Mutations in a nanobody designed against a JAB domain-containing protein

The starting design was a 126-residue nanobody whose CDR loops lay against helical, strand and loop residues of a JAB domain-containing protein from Synechococcales. All structures and outcomes here were computer predictions, not laboratory measurements.

Target: MIAPSKLLLRCGCLTILERTLLASWPEEGCALLIGSQGEGSSLRLDHVWPGCNRWGRQPDLQPWGAGETPGRDCNFLLDPREQLAAQRWSRQHQQWIIGVAHSHPHSPPVPSAADRCRGVPHQLMLILSAQQGLRAWWLEEDRQVRPVPIDVD

Starting nanobody: QVQLVESGGGLVQAGGSLRLSCAASGRTDSLKAVGWFRQAQGKEREFVATIILIVGVTYYTNSVKGRFTISRDDATNTVYLQMNSLKPEDTAIYYCAARGIRSVGPASRPEYYDYWGQGTQVTVSS

This is the structural model for those sequences.
Amino acid sequence: MIAPSKLLLRCGCLTILERTLLASWPEEGCALLIGSQGEGSSLRLDHVWPGCNRWGRQPDLQPWGAGETPGRDCNFLLDPREQLAAQRWSRQHQQWIIGVAHSHPHSPPVPSAADRCRGVPHQLMLILSAQQGLRAWWLEEDRQVRPVPIDVD
Amino acid sequence: QVQLVESGGGLVQAGGSLRLSCAASGRTDSLKAVGWFRQAQGKEREFVATIILIVGVTYYTNSVKGRFTISRDDATNTVYLQMNSLKPEDTAIYYCAARGIRSVGPASRPEYYDYWGQGTQVTVSS
């Protein structure tokens, strides 16, 4: 799967995404992104699926990268039950999980080493910084990231 | 449409305080953030402070941290900038600005604010 040329999102979806990601402030929030093929090589965000939780008793995740601390505000886990539910729902609606979004309460909207390690190749990674805005990234097979422009309608 | 009206500017001696107000009217339920920018004579407009309305989180430029406080009163759709320990370098025209729901860029950049007031002069004498 090739990196999309852009991500299309409507103002209503953007509002829902931001509210979902900031609901856990000052802890990281997250959500699954359900979308569809847009025109050309673009992707469209159709639905924000709140699927993140902070499983404090899950196995300790070793932090990678010096700038991303292992505190509670820097860690999140996707609930596998929500991921499975979102996959089933999206198939019923001719859509699929196009990526994951999360918030950075204290850092720029740039993927950390831990984010790249936990991510799924060939999916979007949307990161919201309340101060610095929303950025979209595409995770390549080698876990390098490239920016994806966001077009808000 | 949103209109922003600033008030509370004026002349004050160094070390003094002022409180700026920004009254918002119109479709204010479409706003994500309200902030303050300032422009000194001969300089570019610079970020001062912002408040993210949905969560109440505040951000400040470094030169005003600990001296300025941004706050809001949702009942009156008013945002305040309390400016304490004022210095001559705080002299500027202060602008209230608001971000609509379409903005995805940094809160510190004026191009990501959709609505602007006309400004209020703050002058700090030595």

With residues numbered sequentially, Lys32 of CDR1 formed a salt bridge with target Glu18. In CDR2, Ile54, Val55 and Val57 met target Arg19, Leu22 and Trp25, respectively. CDR3 reached target Cys11, Leu14 and Val152 and made backbone hydrogen bonds. Each mutant was built from, and compared with, the best nanobody so far, called the working design.

The first mutant, carrying serine in place of Ile52 and alanine in place of Val104, was predicted to underperform the starting design. It could not be placed reliably on the target. Val104 had rested against target Leu14, and shortening it may have cost hydrophobic contact, though either mutation could have been responsible.

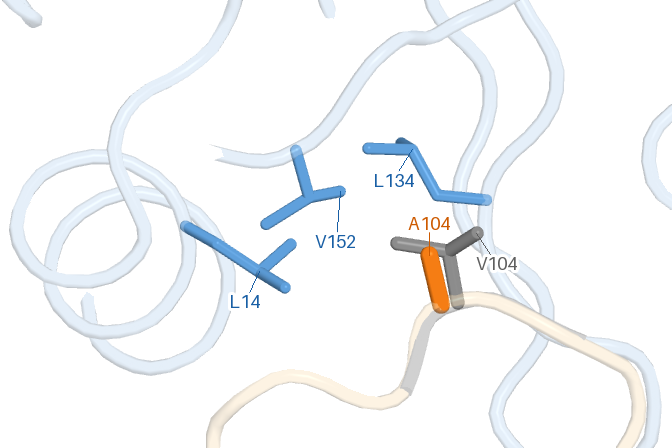
Alanine (orange) in place of Val104 (gray), with target Leu14, Leu134 and Val152 (blue). Each close-up shows one of several predicted models, with close polar atoms joined by dashes; the description keeps to bonds found in a majority of the models.

Bearing phenylalanine in place of Val57, the nanobody was expected to bind less strongly. Valine had touched target Trp25, but the mutant's position was uncertain. The aromatic ring may have been too bulky there.

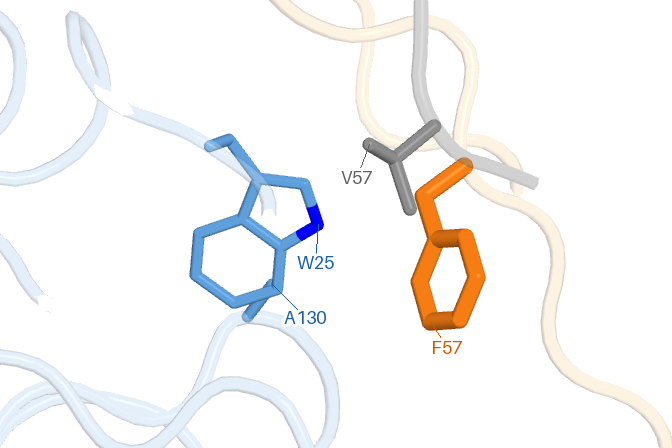
Phenylalanine in place of Val57, with target Trp25 and Ala130.

When arginine went in place of Tyr59 and threonine in place of Arg102, the working design remained the better predicted binder. No dependable complex emerged. Tyr59 had contacted target Ala130 and Gln131, while Arg102 had touched target Cys11 and hydrogen-bonded to the target backbone at Val152, a reach threonine probably lacked.

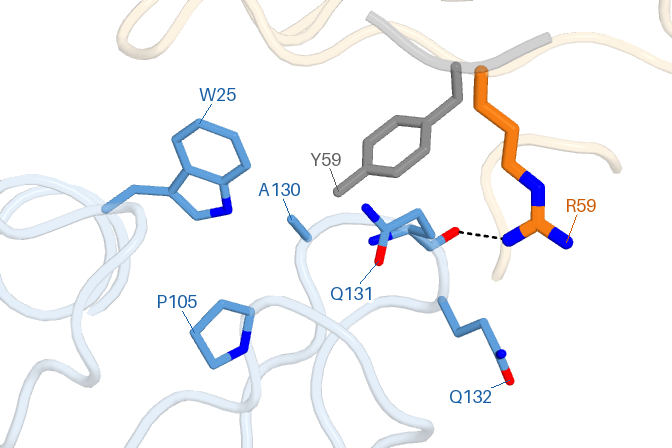
Arginine in place of Tyr59, with target Trp25, Ala130 and Gln131.

A mutant carrying tyrosine in place of Lys32, leucine in place of both Tyr59 and Val104, and asparagine in place of Gly105 underperformed in predicted binding. Its placement was unresolved. Tyrosine could not supply the charge that had paired with target Glu18, one of several possible causes.

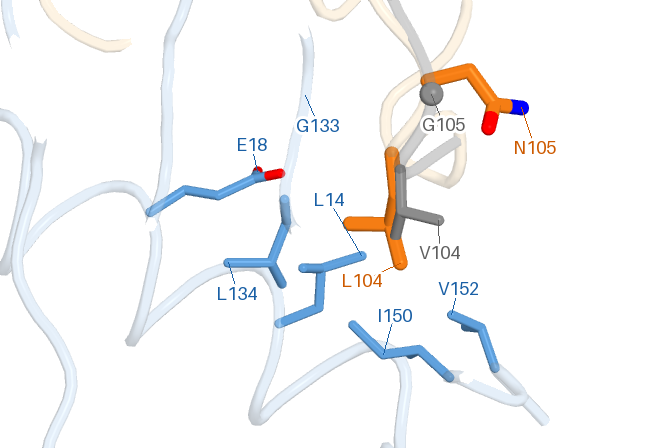
Leucine in place of Val104 and asparagine in place of Gly105, with target Leu14, Gly133 and Leu134.

Bearing tryptophan in place of Ile52, the nanobody was predicted to bind far more strongly. Isoleucine had only grazed target Ala130. Tryptophan lay against target Glu18, Leu22 and Ala130 and hydrogen-bonded to the Ala130 backbone, suggesting that its broad ring filled vacant space while donating a bond. Nanobody Arg102 also gained a hydrogen bond to the backbone of target Asp153. This became the working design.

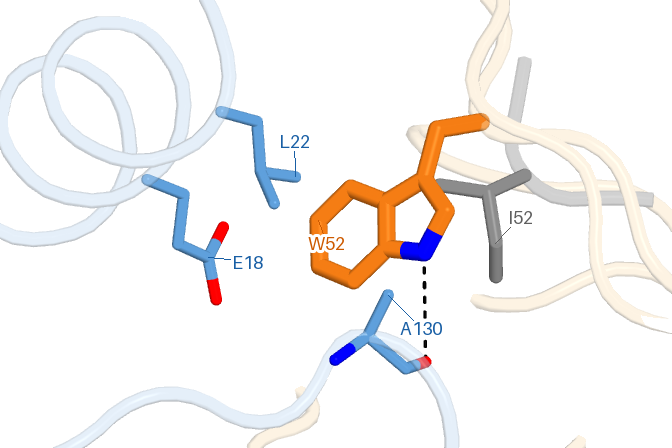
Tryptophan in place of Ile52, with target Glu18, Leu22 and Ala130.

With aspartate in place of Val104 and leucine in place of Pro106, the working design stayed far ahead in predicted binding. The mutant found no reliable position. A charge beside hydrophobic target Leu14 was plausibly costly, as was losing the rigid proline next to target Gln132.

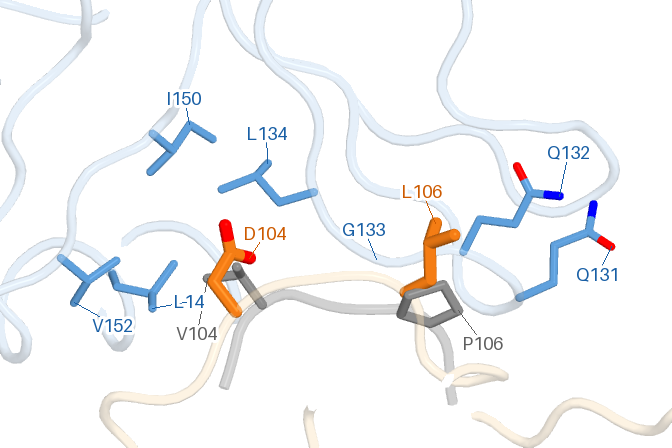
Aspartate in place of Val104 and leucine in place of Pro106, with target Leu14, Gln132 and Leu134.

The mutant carrying isoleucine in place of Val57 roughly matched the working design in predicted binding. The longer side chain kept target Trp25 and reached target Leu22, and nanobody Tyr59 regained target Ala130. These contacts brought no clear benefit, and valine stayed.

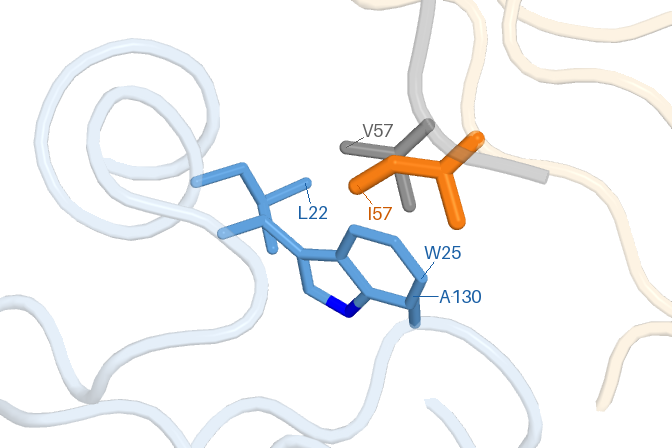
Isoleucine in place of Val57, with target Leu22, Trp25 and Ala130.

Bearing arginine in place of Lys32, serine in place of both Val55 and Arg102, and glycine in place of Ser103, the nanobody was expected to bind far less strongly. No trustworthy complex was obtained. Val55 had touched target Arg19 and Leu22, and Arg102 had bonded to the target's terminal backbone, but the individual effects could not be separated.

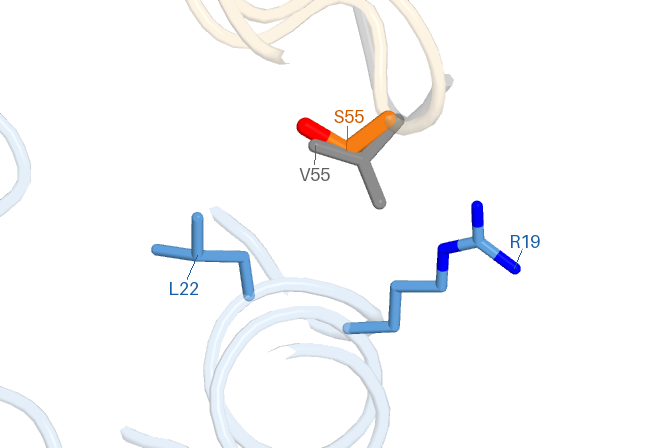
Serine in place of Val55, overlaid on the earlier design's pose, with target Arg19 and Leu22.

When arginine went in place of Ser103, the working design was about equalled in predicted binding. Both side chains only brushed target Leu14 and Glu18, so the added charge apparently found no partner. Serine was retained.

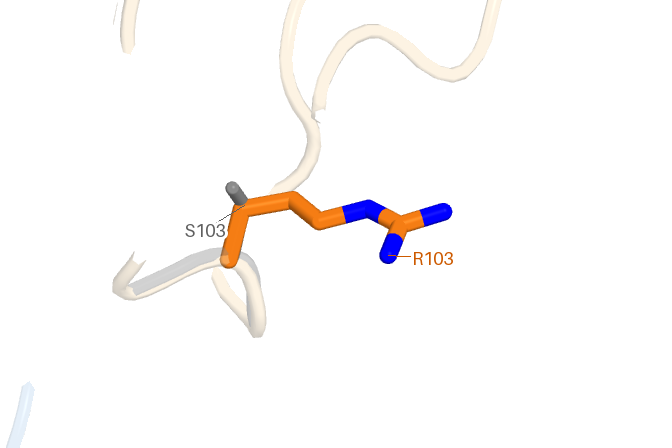
Arginine in place of Ser103, with no target residue close enough to be drawn.

The mutant carrying threonine in place of Val57 fell far short of the working design in predicted binding. Both residues touched target Trp25, so the contacts did not explain the drop. Threonine resembles valine in shape, and its hydroxyl may have suited these hydrophobic surroundings poorly.

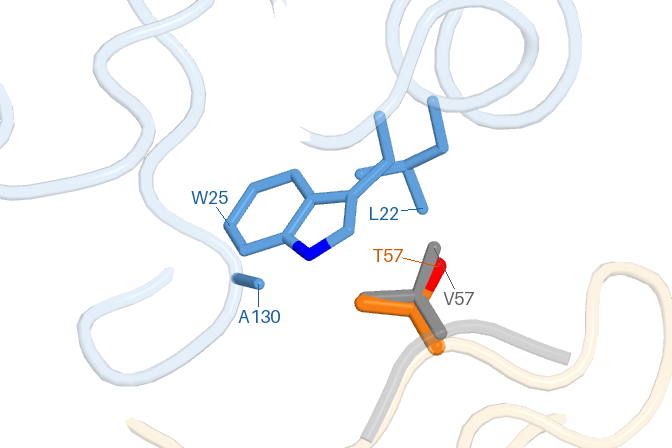
Threonine in place of Val57, with target Leu22, Trp25 and Ala130.

Bearing serine in place of Tyr59 and isoleucine in place of Val104, the nanobody was predicted to bind more strongly. Ser59 still touched target Gln131, now joined by nanobody Phe47. Ile104 kept valine's contact with target Leu14 and backbone bond to target Leu134, and added packing against target Leu134, Ile150 and Val152. Better filling of this hydrophobic patch was a plausible cause, although neither mutation was tested alone. Both were carried forward.

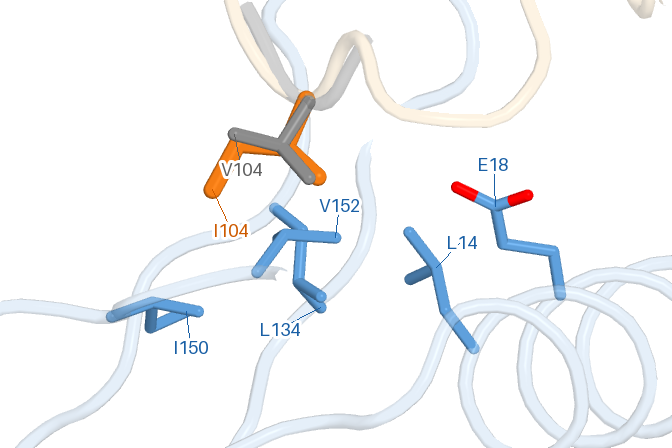
Isoleucine in place of Val104, with target Leu14, Leu134, Ile150 and Val152.

With arginine in place of Ile101, valine in place of Ile104, leucine in place of Gly105 and serine in place of Ala107, the working design remained much the better predicted binder. Positions 101 and 105 stayed peripheral. Val104 lost target Ile150 and Val152, and nanobody Arg102 no longer lay against the latter. Ser107 added hydrogen bonds to the target backbone at Ala130 and Gln131, which apparently did not compensate.

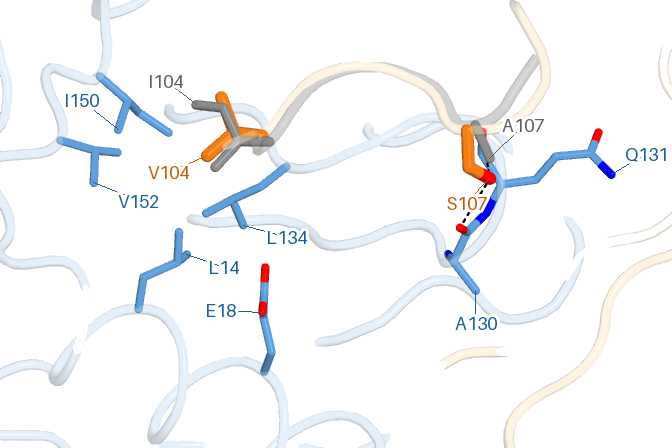
Valine in place of Ile104 and serine in place of Ala107, with target Ala130, Gln131, Ile150 and Val152.

A mutant carrying aspartate in place of Ser59 and tryptophan in place of Ala107 greatly underperformed in predicted binding. Asp59 made only marginal contact, and Trp107 touched target Ala130 but lost alanine's backbone bond to target Gln131. Nanobody Trp52 lost its hold on target Ala130, and Phe47 left target Gln131, suggesting that the new ring crowded this loop.

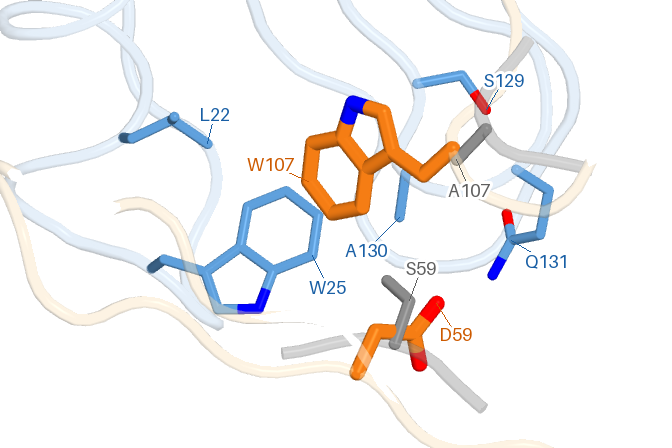
Tryptophan in place of Ala107 and aspartate in place of Ser59, with target Ala130 and Gln131.

Bearing isoleucine in place of Val57, the current working design was expected to bind with essentially unchanged strength. Isoleucine again added target Leu22 to Trp25, while nanobody Phe47 lost target Gln131 and Val55 lost target Arg19. The mutation was not kept.

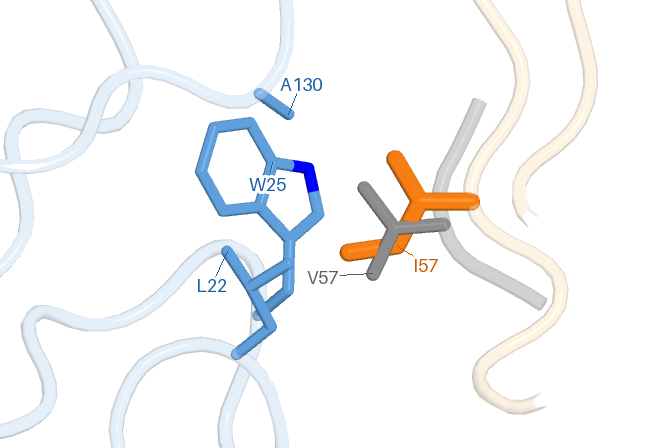
Isoleucine in place of Val57, with target Leu22, Trp25 and Ala130.

When serine went in place of Trp52 and leucine in place of Pro106, the working design was by far the better predicted binder. The mutant could not be positioned with confidence. Serine was presumably too small to span target Glu18, Leu22 and Ala130, though losing the proline may also have mattered.

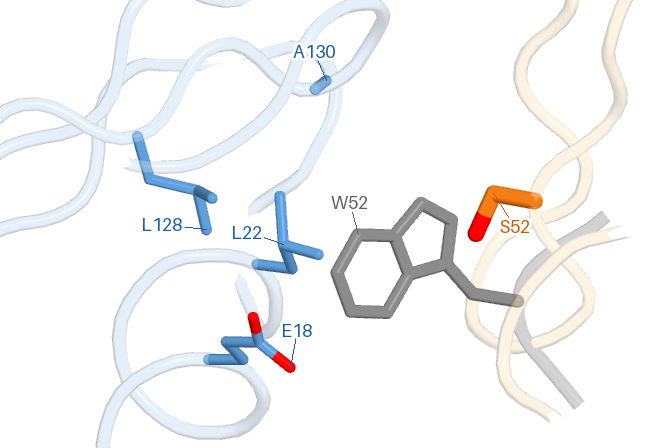
Serine in place of Trp52, with target Glu18, Leu22 and Ala130.

A mutant carrying phenylalanine in place of Leu53, glycine in place of Val55, isoleucine in place of Val57 and valine in place of Ala107 outperformed the working design in predicted binding. Position 53 had no consistent target contact either way. Gly55 gave up target Arg19 and Leu22, while Ile57 reached that leucine. Val107 preserved alanine's contact and backbone bond with target Gln131. Nanobody Ser59 exchanged packing against that glutamine for a hydrogen bond, and Phe47 lost touch with it. Isoleucine alone had been neutral, and the contacts did not identify the source of the gain. All four mutations were kept.

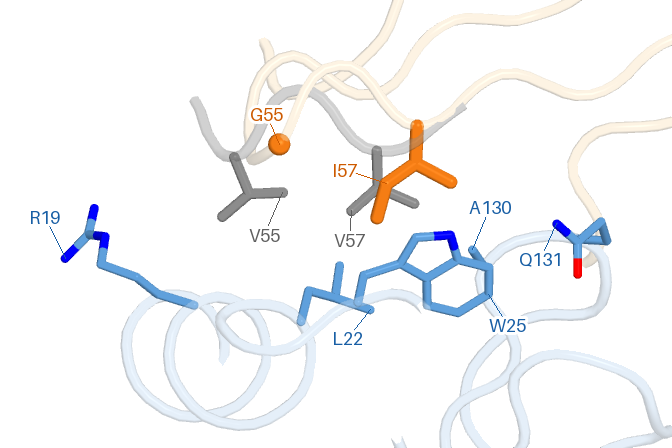
Isoleucine in place of Val57 and glycine in place of Val55, with target Arg19, Leu22 and Trp25.

This mutant was the best overall, with a confidently modelled interface and far better predicted binding than the starting design.

Final nanobody: QVQLVESGGGLVQAGGSLRLSCAASGRTDSLKAVGWFRQAQGKEREFVATIWFIGGITSYTNSVKGRFTISRDDATNTVYLQMNSLKPEDTAIYYCAARGIRSIGPVSRPEYYDYWGQGTQVTVSS

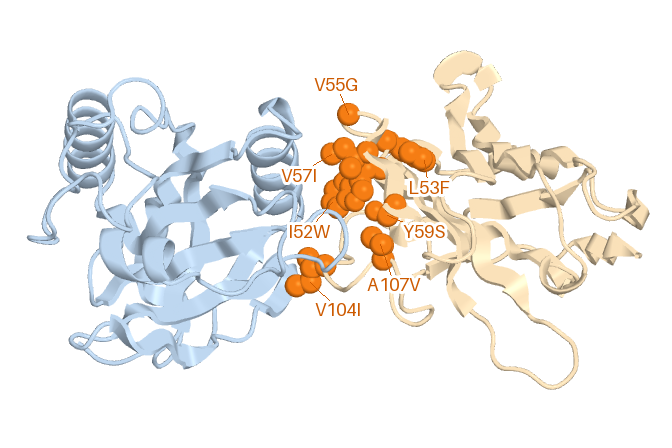
The final complex, with the target pale blue, the nanobody pale orange and side chains differing from the start as orange spheres.

Against this target, the predictions most clearly favored tryptophan at nanobody position 52, spanning target Glu18, Leu22 and Ala130. They favored valine or isoleucine at 57, beside target Trp25, over polar threonine or bulky phenylalanine. On evidence from combined mutations, they favored isoleucine at 104 for the hydrophobic patch of target Leu14, Leu134, Ile150 and Val152, and serine at 59 with alanine or valine at 107 beside target Gln131. Nanobody Lys32, Arg102 and Pro106, which met the target at Glu18, its terminal residues and Gln132, appeared worth keeping, though none was changed alone. Mutants with serine at 52, aspartate at 59 or 104, or tryptophan at 107 were all disfavored, each alongside another mutation.